An antibody Fv against a Parcubacteria plasmid stabilization protein

A lone phenylalanine sits among charged residues at this largely helical site, on a plasmid stabilization protein from the Parcubacteria group. The binder is an antibody Fv, with chains VH and VL numbered sequentially rather than by an antibody scheme. All structures and outcomes here are computed predictions, untested by experiment.

Target sequence: MNVQYREKALAQLLKLSLTERKRILDKIDFFAEQEQPLDFAKRLTGHESYRFRIGNYRAIFDIEEGEIVVLLVVKREGAYRNL

Starting design: VH: QVQLVQSGAEVKKPGSSVKVSCKASGYTVSKYGLHWVRQAPGQGLEWIGYIYQRYGITEYNQKFKDKATITADESTNTAYMELSSLRSEDTAVYYCARAKKNLAYWGQGTLVTVSS VL: DIQMTQSPSTLSASVGDRVTITCSASSSVYNVHWYQQKPGKAPKLLIYTTSNLQSGVPARFSGSGSGTEFTLTISSLQPDDFATYYCHQLSWTKTTFGQGTKVEVK

This is the structural model for those sequences.
Amino acid sequence: MNVQYREKALAQLLKLSLTERKRILDKIDFFAEQEQPLDFAKRLTGHESYRFRIGNYRAIFDIEEGEIVVLLVVKREGAYRNL
Amino acid sequence: QVQLVQSGAEVKKPGSSVKVSCKASGYTVSKYGLHWVRQAPGQGLEWIGYIYQRYGITEYNQKFKDKATITADESTNTAYMELSSLRSEDTAVYYCARAKKNLAYWGQGTLVTVSS
Amino acid sequence: DIQMTQSPSTLSASVGDRVTITCSASSSVYNVHWYQQKPGKAPKLLIYTTSNLQSGVPARFSGSGSGTEFTLTISSLQPDDFATYYCHQLSWTKTTFGQGTKVEVK
């Protein structure tokens, strides 16, 4: 499954250390390449969006036209404040 | 139509530097990973590093970290690799290649010959 | 870092032979890509994401594997297939080529 990053998610990635940024990108690519990518995701309560868990980070995403569209990349504690 | 066109062959003396260019057409150079790979005569492919400006990443093989400098200029849609302190062992063909998840598009290669 | 080891390093074969090249990773990788290279030419992508045939590549080429073990298979070797083959692991954190497998005329 292809992965896209919205500008806000990209801006959040760019604020991370290089090591954290690369790790998050690798993990999202791993999930996207699985036969059933949503097996690694949870649906957000009260929303149509999903999340991947990546250590202390969450990647919030939608499915659009068969693609994973990452909306946010935030720390665990802040993930729900931006919804 | 995606193409990568590299600068011409170079002959250099030991201790000098060289800057190889890779001009992209058919896409914006900052939006994909661009890799540099070398091949010494009769040898295999050796990864040097990559640049991916959209994600703010430039990464090097540890072997080349003090040898190579990879940059890109979106205004000219061109990537560069500079090699410093050239030695005879640096004689090789140097390739640029565009990545998404694989290296589907390659430049034609640039022969760099280092001899006295 | 990940080491990618191809086996064999050199393979002598005849037209029509079934050829199998293996790529072993020092730790698990998600996928590998396979490239063909002929003398004086840039490498050419054959197989991407372990098993997907690149456009314009003959159907006699196939790839498989997972974890640390991956294979490239040529079901019936043709004259155009004498070349060197590389496996490649590509990720944001780790990028490595195998040392290559030369397939030459028996």

At the start, VH CDR-H2 lies against the target's Tyr5, several leucines, Arg21 and Lys22. The VL loops cover the helical stretch from Lys22 to Glu33, where CDR-H3 also reaches in. Each mutant is made from, and compared with, the best design so far, called the parent.

We begin with VL p.Tyr30Asn in CDR-L1, where the tyrosine rests against target Phe30. Predicted affinity falls sharply, and the starting design remains the parent. The mutant cannot be placed on the target with confidence. A small amide probably cannot replace the broad contact between two aromatic rings.

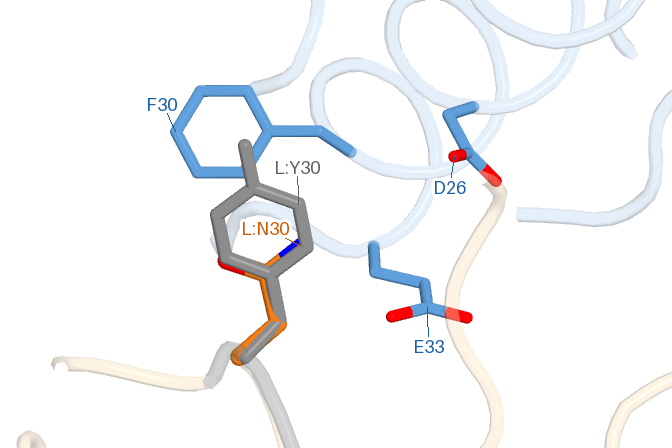
VL p.Tyr30Asn is laid onto the parent's pose near target Asp26, Phe30 and Glu33, with the old side chain gray, the new one orange and target residues blue. These views use one predicted model apiece and draw its polar contacts as dashes; the text follows the consensus of the predictions, so the two can differ.

VH p.Gly56Gln changes a CDR-H2 residue whose only contact is a backbone hydrogen bond to target Arg21. Modelled affinity improves, and this mutant becomes the parent. Glutamine keeps that bond and also lies against target Leu14, so the gain plausibly comes from covering surface that glycine, with no side chain, leaves bare.

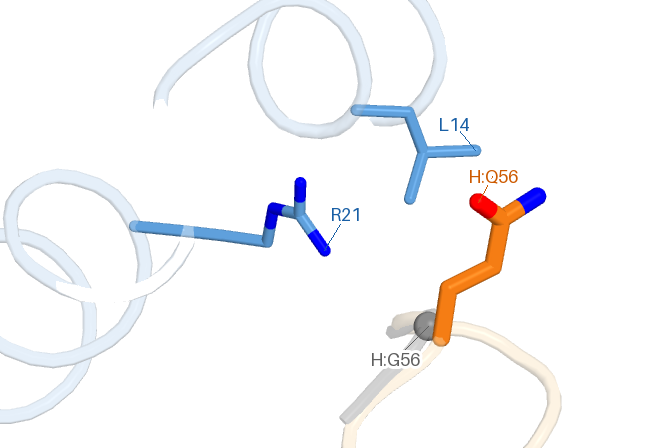
VH p.Gly56Gln is shown with target Leu14 and Arg21.

The next mutant pairs VH p.Glu59Asp with VH p.Leu103Gln. Glu59, in CDR-H2, forms a salt bridge with target Lys22, while Leu103, in CDR-H3, has no lasting target contact. The predicted hold tightens, and both substitutions are carried forward. Asp59 keeps the bridge, Gln103 also makes no lasting contact, and VH Lys100 gains a salt bridge with target Asp29. The loops may settle differently, but neither substitution can be credited alone.

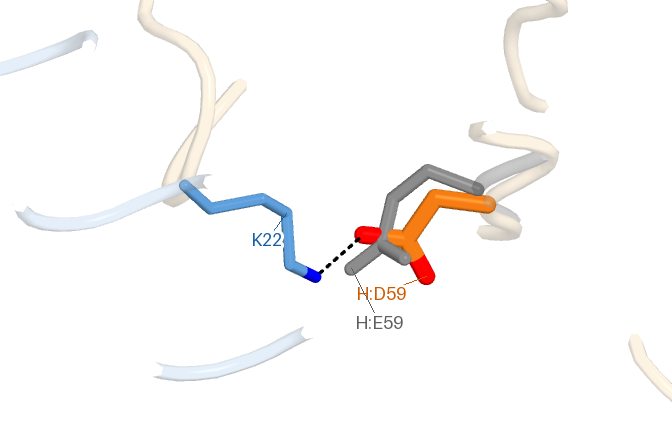
VH p.Glu59Asp is shown with target Lys22.

VL p.Trp92Val alters CDR-L3. The tryptophan lies against target Lys22, Leu25 and Asp26, and hydrogen-bonds to Asp29 and, through its backbone, to Asp26. The mutant is predicted to be a much weaker binder and is dropped. Valine loses Leu25 and Asp29, VL Asn31 loses its bond to target Glu33, and VL Thr93 stops packing against Asp26. VL Tyr30 does gain a bond to target Lys27, but valine seemingly cannot replace the indole's reach and hydrogen-bond donor.

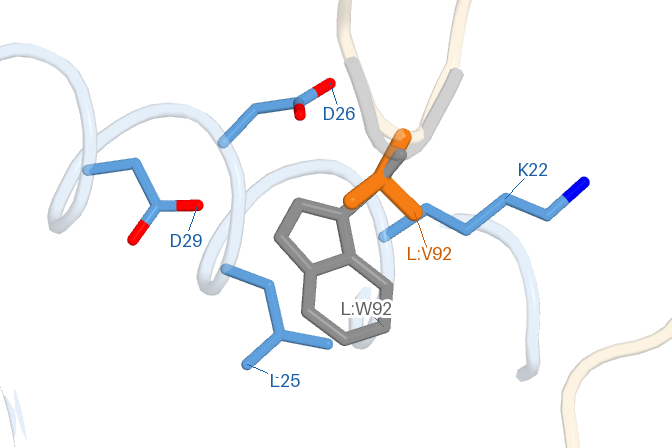
VL p.Trp92Val is shown with target Lys22, Leu25, Asp26 and Asp29.

VH p.Asp59Leu comes with VL p.Thr49Leu. In the parent, Asp59 pairs with target Lys22, and Thr49, in CDR-L2, touches target Glu33. The computed grip is far weaker, so the parent stays. No reliable binding pose emerges. Both substitutions put a hydrophobic group beside a target charge and one removes a salt bridge, though their shares of the loss are unknown.

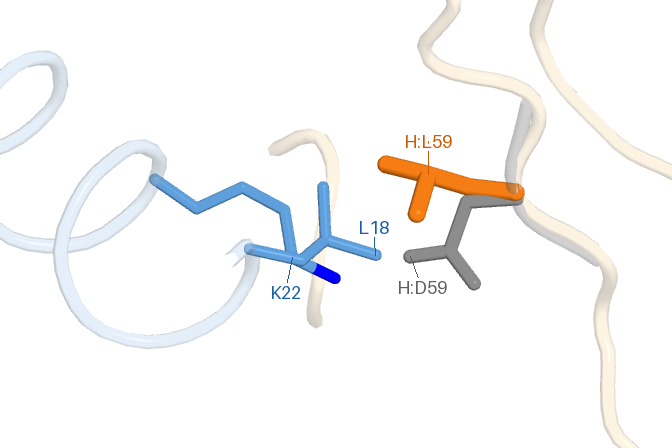
VH p.Asp59Leu is laid onto the parent's pose near target Leu18 and Lys22.

Next come VH p.Arg54Tyr and VL p.Asn31Ser. Arg54, in CDR-H2, hydrogen-bonds to the backbone of target Tyr5 and leans on Leu10; Asn31, in CDR-L1, hydrogen-bonds to target Glu33. Predicted affinity drops steeply, and neither is kept. The complex has no dependable arrangement to inspect. Disturbing both ends of the site at once may be too much, but either substitution could be responsible.

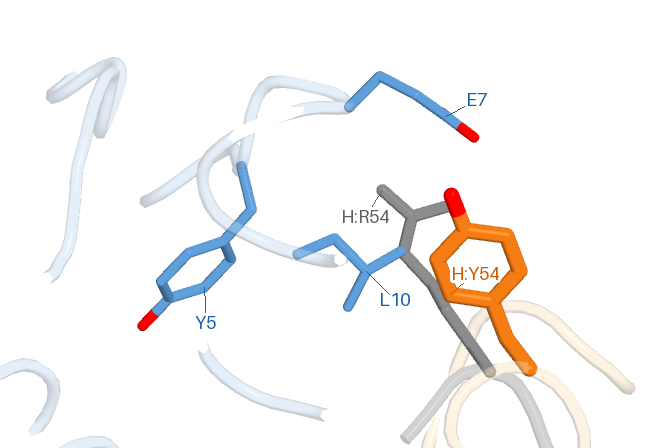
VH p.Arg54Tyr is shown with target Tyr5, Glu7 and Leu10.

VH p.Lys101Tyr replaces a CDR-H3 lysine that, in this parent, hydrogen-bonds to the backbone of target Met1 and lies against Glu33. Modelled affinity declines, and lysine stays. The tyrosine still touches Glu33 but trades Met1 for a bond to target Asp29, while VH Tyr55 picks up target Leu13. These gains may not repay the loss of a positive charge beside acidic residues.

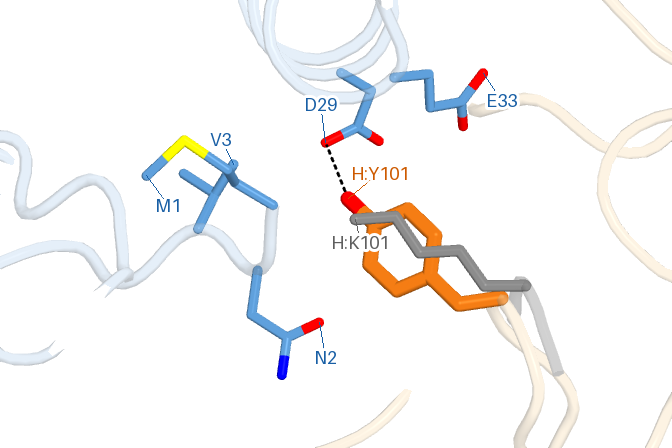
VH p.Lys101Tyr is shown with target Met1, Asn2, Val3, Asp29 and Glu33.

VL p.Thr49Val returns to the threonine that touches target Glu33. The predicted hold is essentially unchanged, and the parent is retained. Valine has nearly the same shape and makes the same contact, suggesting that the threonine hydroxyl contributes little.

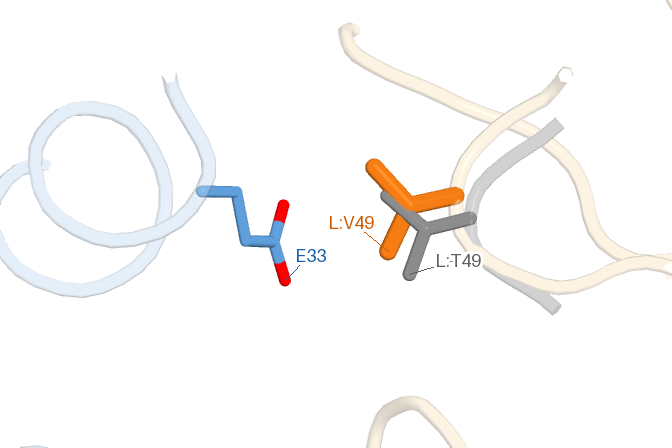
VL p.Thr49Val is shown with target Glu33.

VH p.Tyr55Arg is combined with VL p.Tyr30Ala. Tyr55, in CDR-H2, nestles against target Tyr5, Leu10 and Leu25, with a backbone hydrogen bond to Arg21; VL Tyr30 meets target Phe30. This is probably a far weaker binder, and it is discarded. Its placement on the target is uncertain. Two aromatic contacts go together, and a charge likely suits the leucine patch poorly, but the effects cannot be separated.

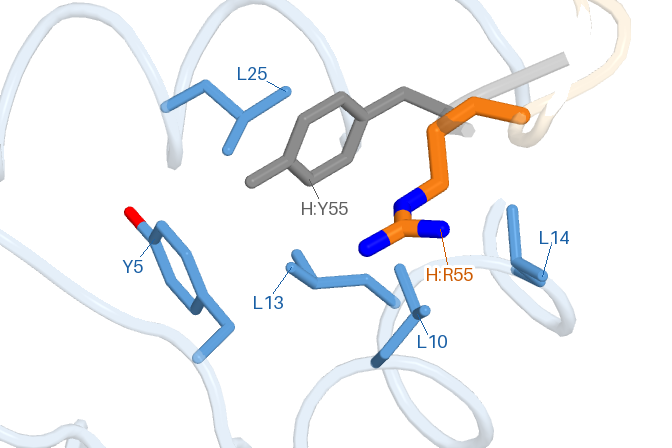
VH p.Tyr55Arg is laid onto the parent's pose near target Tyr5, Leu10, Leu13, Leu14 and Leu25.

VH p.Arg54Leu removes the arginine that bonds to the target's Tyr5 backbone and touches Leu10. The mutant is expected to grip less firmly, so arginine stays. Leucine keeps the Leu10 contact but loses the hydrogen bond, suggesting that hydrophobic packing alone is not enough here.

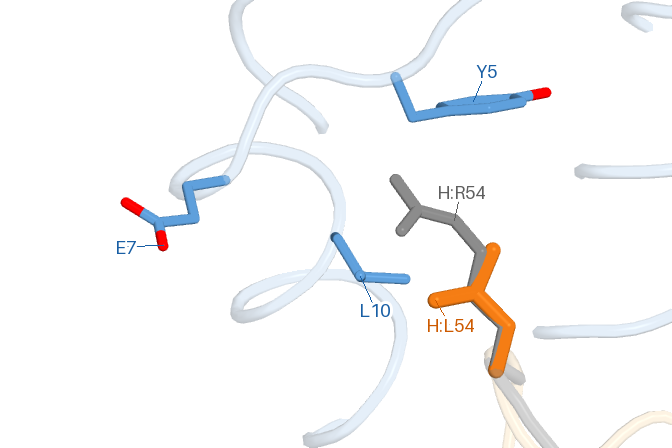
VH p.Arg54Leu is shown with target Tyr5, Glu7 and Leu10.

VH p.Lys100Asn changes the CDR-H3 lysine that forms a salt bridge with target Asp29. Predicted affinity is about the same, and the parent stands. Asparagine makes no persistent target contact, so the bridge appears dispensable, perhaps because pairing these charges barely repays stripping water from them. That also casts doubt on it as the reason for the earlier gain.

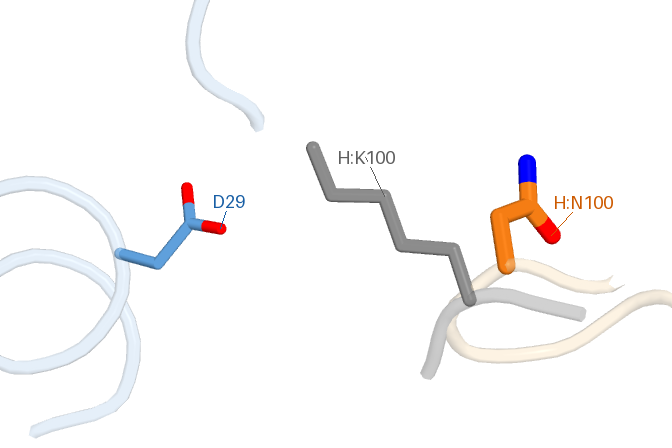
VH p.Lys100Asn is shown with target Asp29.

VH p.Tyr55Ile replaces the ring that meets target Tyr5, Leu10 and Leu25, leaving the rest of the binder as it is. Modelled affinity declines greatly, and tyrosine is retained. Isoleucine touches both leucines and target Arg21 and keeps the backbone bond to Arg21. It misses Tyr5, however, and VH Arg54 loses its own bond there. The ring probably both reaches Tyr5 and steadies its neighbor.

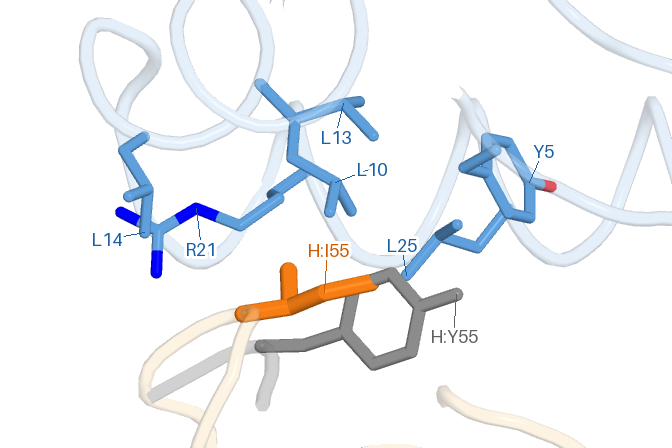
VH p.Tyr55Ile is shown with target Tyr5, Leu10, Leu13, Leu14, Arg21 and Leu25.

VL p.Tyr30Asp puts a carboxylate where the tyrosine rests on target Phe30. The predicted hold loosens drastically, and the parent is unchanged. No trustworthy pose is found. Nearby target Asp26 might repel the aspartate, but neutral asparagine also fares badly, so the missing ring is the simpler explanation.

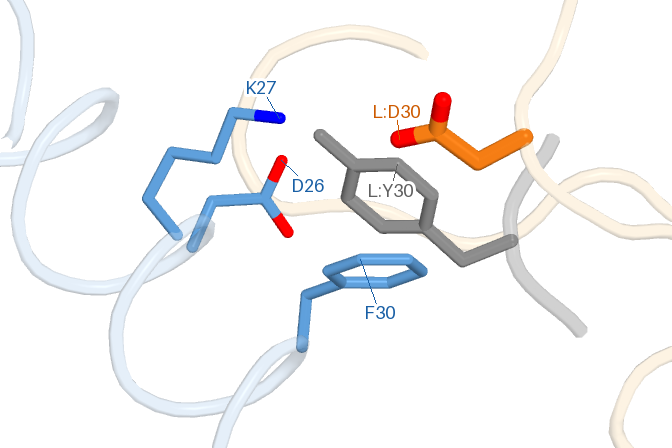
VL p.Tyr30Asp is shown with target Asp26, Lys27 and Phe30.

VL p.Asn31Arg is paired with VL p.Thr93Ile. Asn31 hydrogen-bonds to target Glu33. Thr93, in CDR-L3, touches target Lys22 and Asp26 and bonds to Asp26 through both backbone and side chain. The mutant is predicted to be the stronger binder and becomes the parent. Arg31 forms a salt bridge with Glu33, while Ile93 keeps the packing but gives up both hydrogen bonds. The charge pair or the larger nonpolar surface could explain the gain; neither is tested alone.

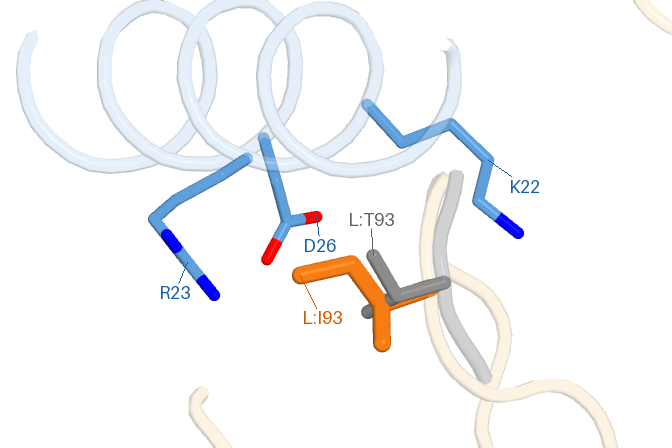
VL p.Thr93Ile is shown with target Lys22, Arg23 and Asp26.

VH p.Tyr55Asp again replaces the ring lying against target Tyr5, Leu10 and Leu25. The mutant is expected to grip far less firmly and is set aside. The model gives no convincing complex. Like isoleucine and arginine, aspartate lacks the ring, and burying its charge among leucines would likely add a further cost.

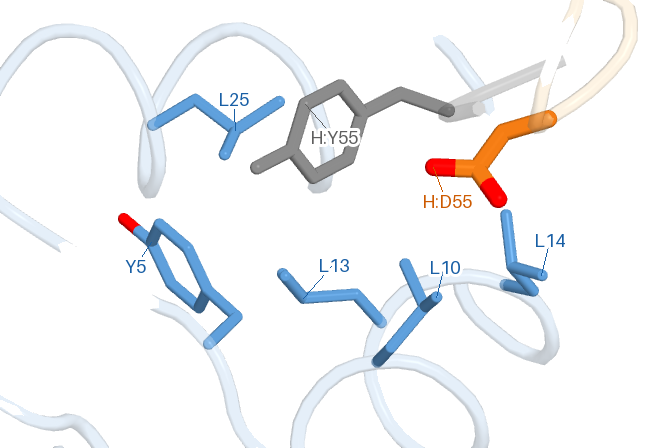
VH p.Tyr55Asp is laid onto the parent's pose near target Tyr5, Leu10, Leu13, Leu14 and Leu25.

VH p.Gln56Leu comes with VL p.Ile93Tyr. Gln56 touches target Leu14 and bonds through its backbone to Arg21, while Ile93 lies against target Lys22 and Asp26. Predicted affinity worsens, and neither is carried forward. Leu56 keeps Leu14 but loses the bond, and Tyr93 adds contact with target Arg23. The lost bond or the bulkier ring may be at fault.

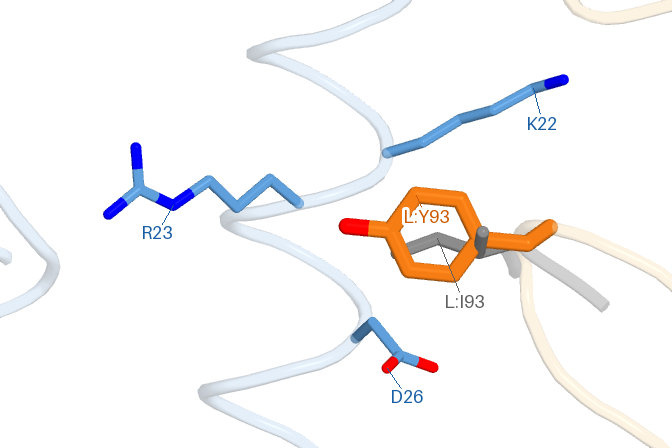
VL p.Ile93Tyr is shown with target Lys22, Arg23 and Asp26.

VH p.Arg54Tyr now appears with VL p.Ile93Leu. Arg54 engages the target's Tyr5 backbone and Leu10, and Ile93 touches target Lys22 and Asp26. Modelled affinity declines, and the parent stays. Tyr54 preserves both of the arginine's contacts, Leu93 adds target Arg23 to those of isoleucine, and VH Ile57 gains contact with target Arg21. The contacts do not explain the decline, though they caution that touching more residues is no guarantee of improvement.

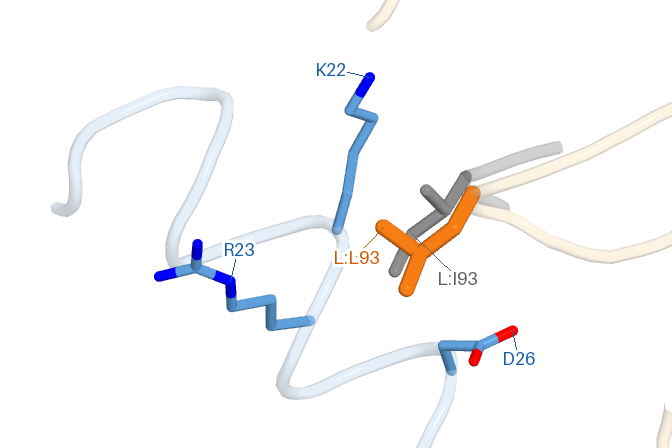
VL p.Ile93Leu is shown with target Lys22, Arg23 and Asp26.

The best design overall carries VH p.Gly56Gln, p.Glu59Asp and p.Leu103Gln with VL p.Asn31Arg and p.Thr93Ile. Its interface is modelled with confidence, and its predicted binding is far better than that of the starting design.

Final design: VH: QVQLVQSGAEVKKPGSSVKVSCKASGYTVSKYGLHWVRQAPGQGLEWIGYIYQRYQITDYNQKFKDKATITADESTNTAYMELSSLRSEDTAVYYCARAKKNQAYWGQGTLVTVSS VL: DIQMTQSPSTLSASVGDRVTITCSASSSVYRVHWYQQKPGKAPKLLIYTTSNLQSGVPARFSGSGSGTEFTLTISSLQPDDFATYYCHQLSWIKTTFGQGTKVEVK

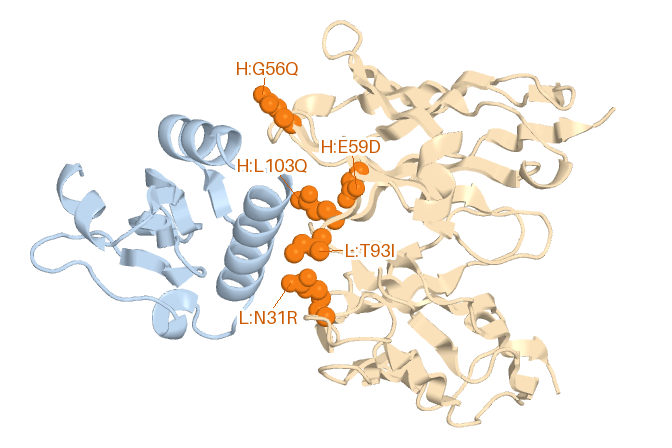
The whole final complex is shown with the target pale blue, the binder pale orange and side chains that differ from the start as orange spheres.

Above all, the predictions favor three aromatic side chains: VH Tyr55 against target Tyr5, Leu10 and Leu25, VL Trp92 across target Lys22, Leu25, Asp26 and Asp29, and VL Tyr30 on target Phe30. Around them, they favor VH Arg54 bonding to the target's Tyr5 backbone, VH Gln56 covering target Leu14, and VH Lys101 rather than tyrosine near target Glu33. With less certainty, because the evidence comes from paired substitutions, they favor an acid at VH 59 facing target Lys22, arginine at VL 31 facing target Glu33, and isoleucine at VL 93. VH 100 tolerates asparagine and VL 49 tolerates valine. What they disfavor is replacing any of the three rings with a small, aliphatic or charged side chain, or settling for packing alone at VH 54.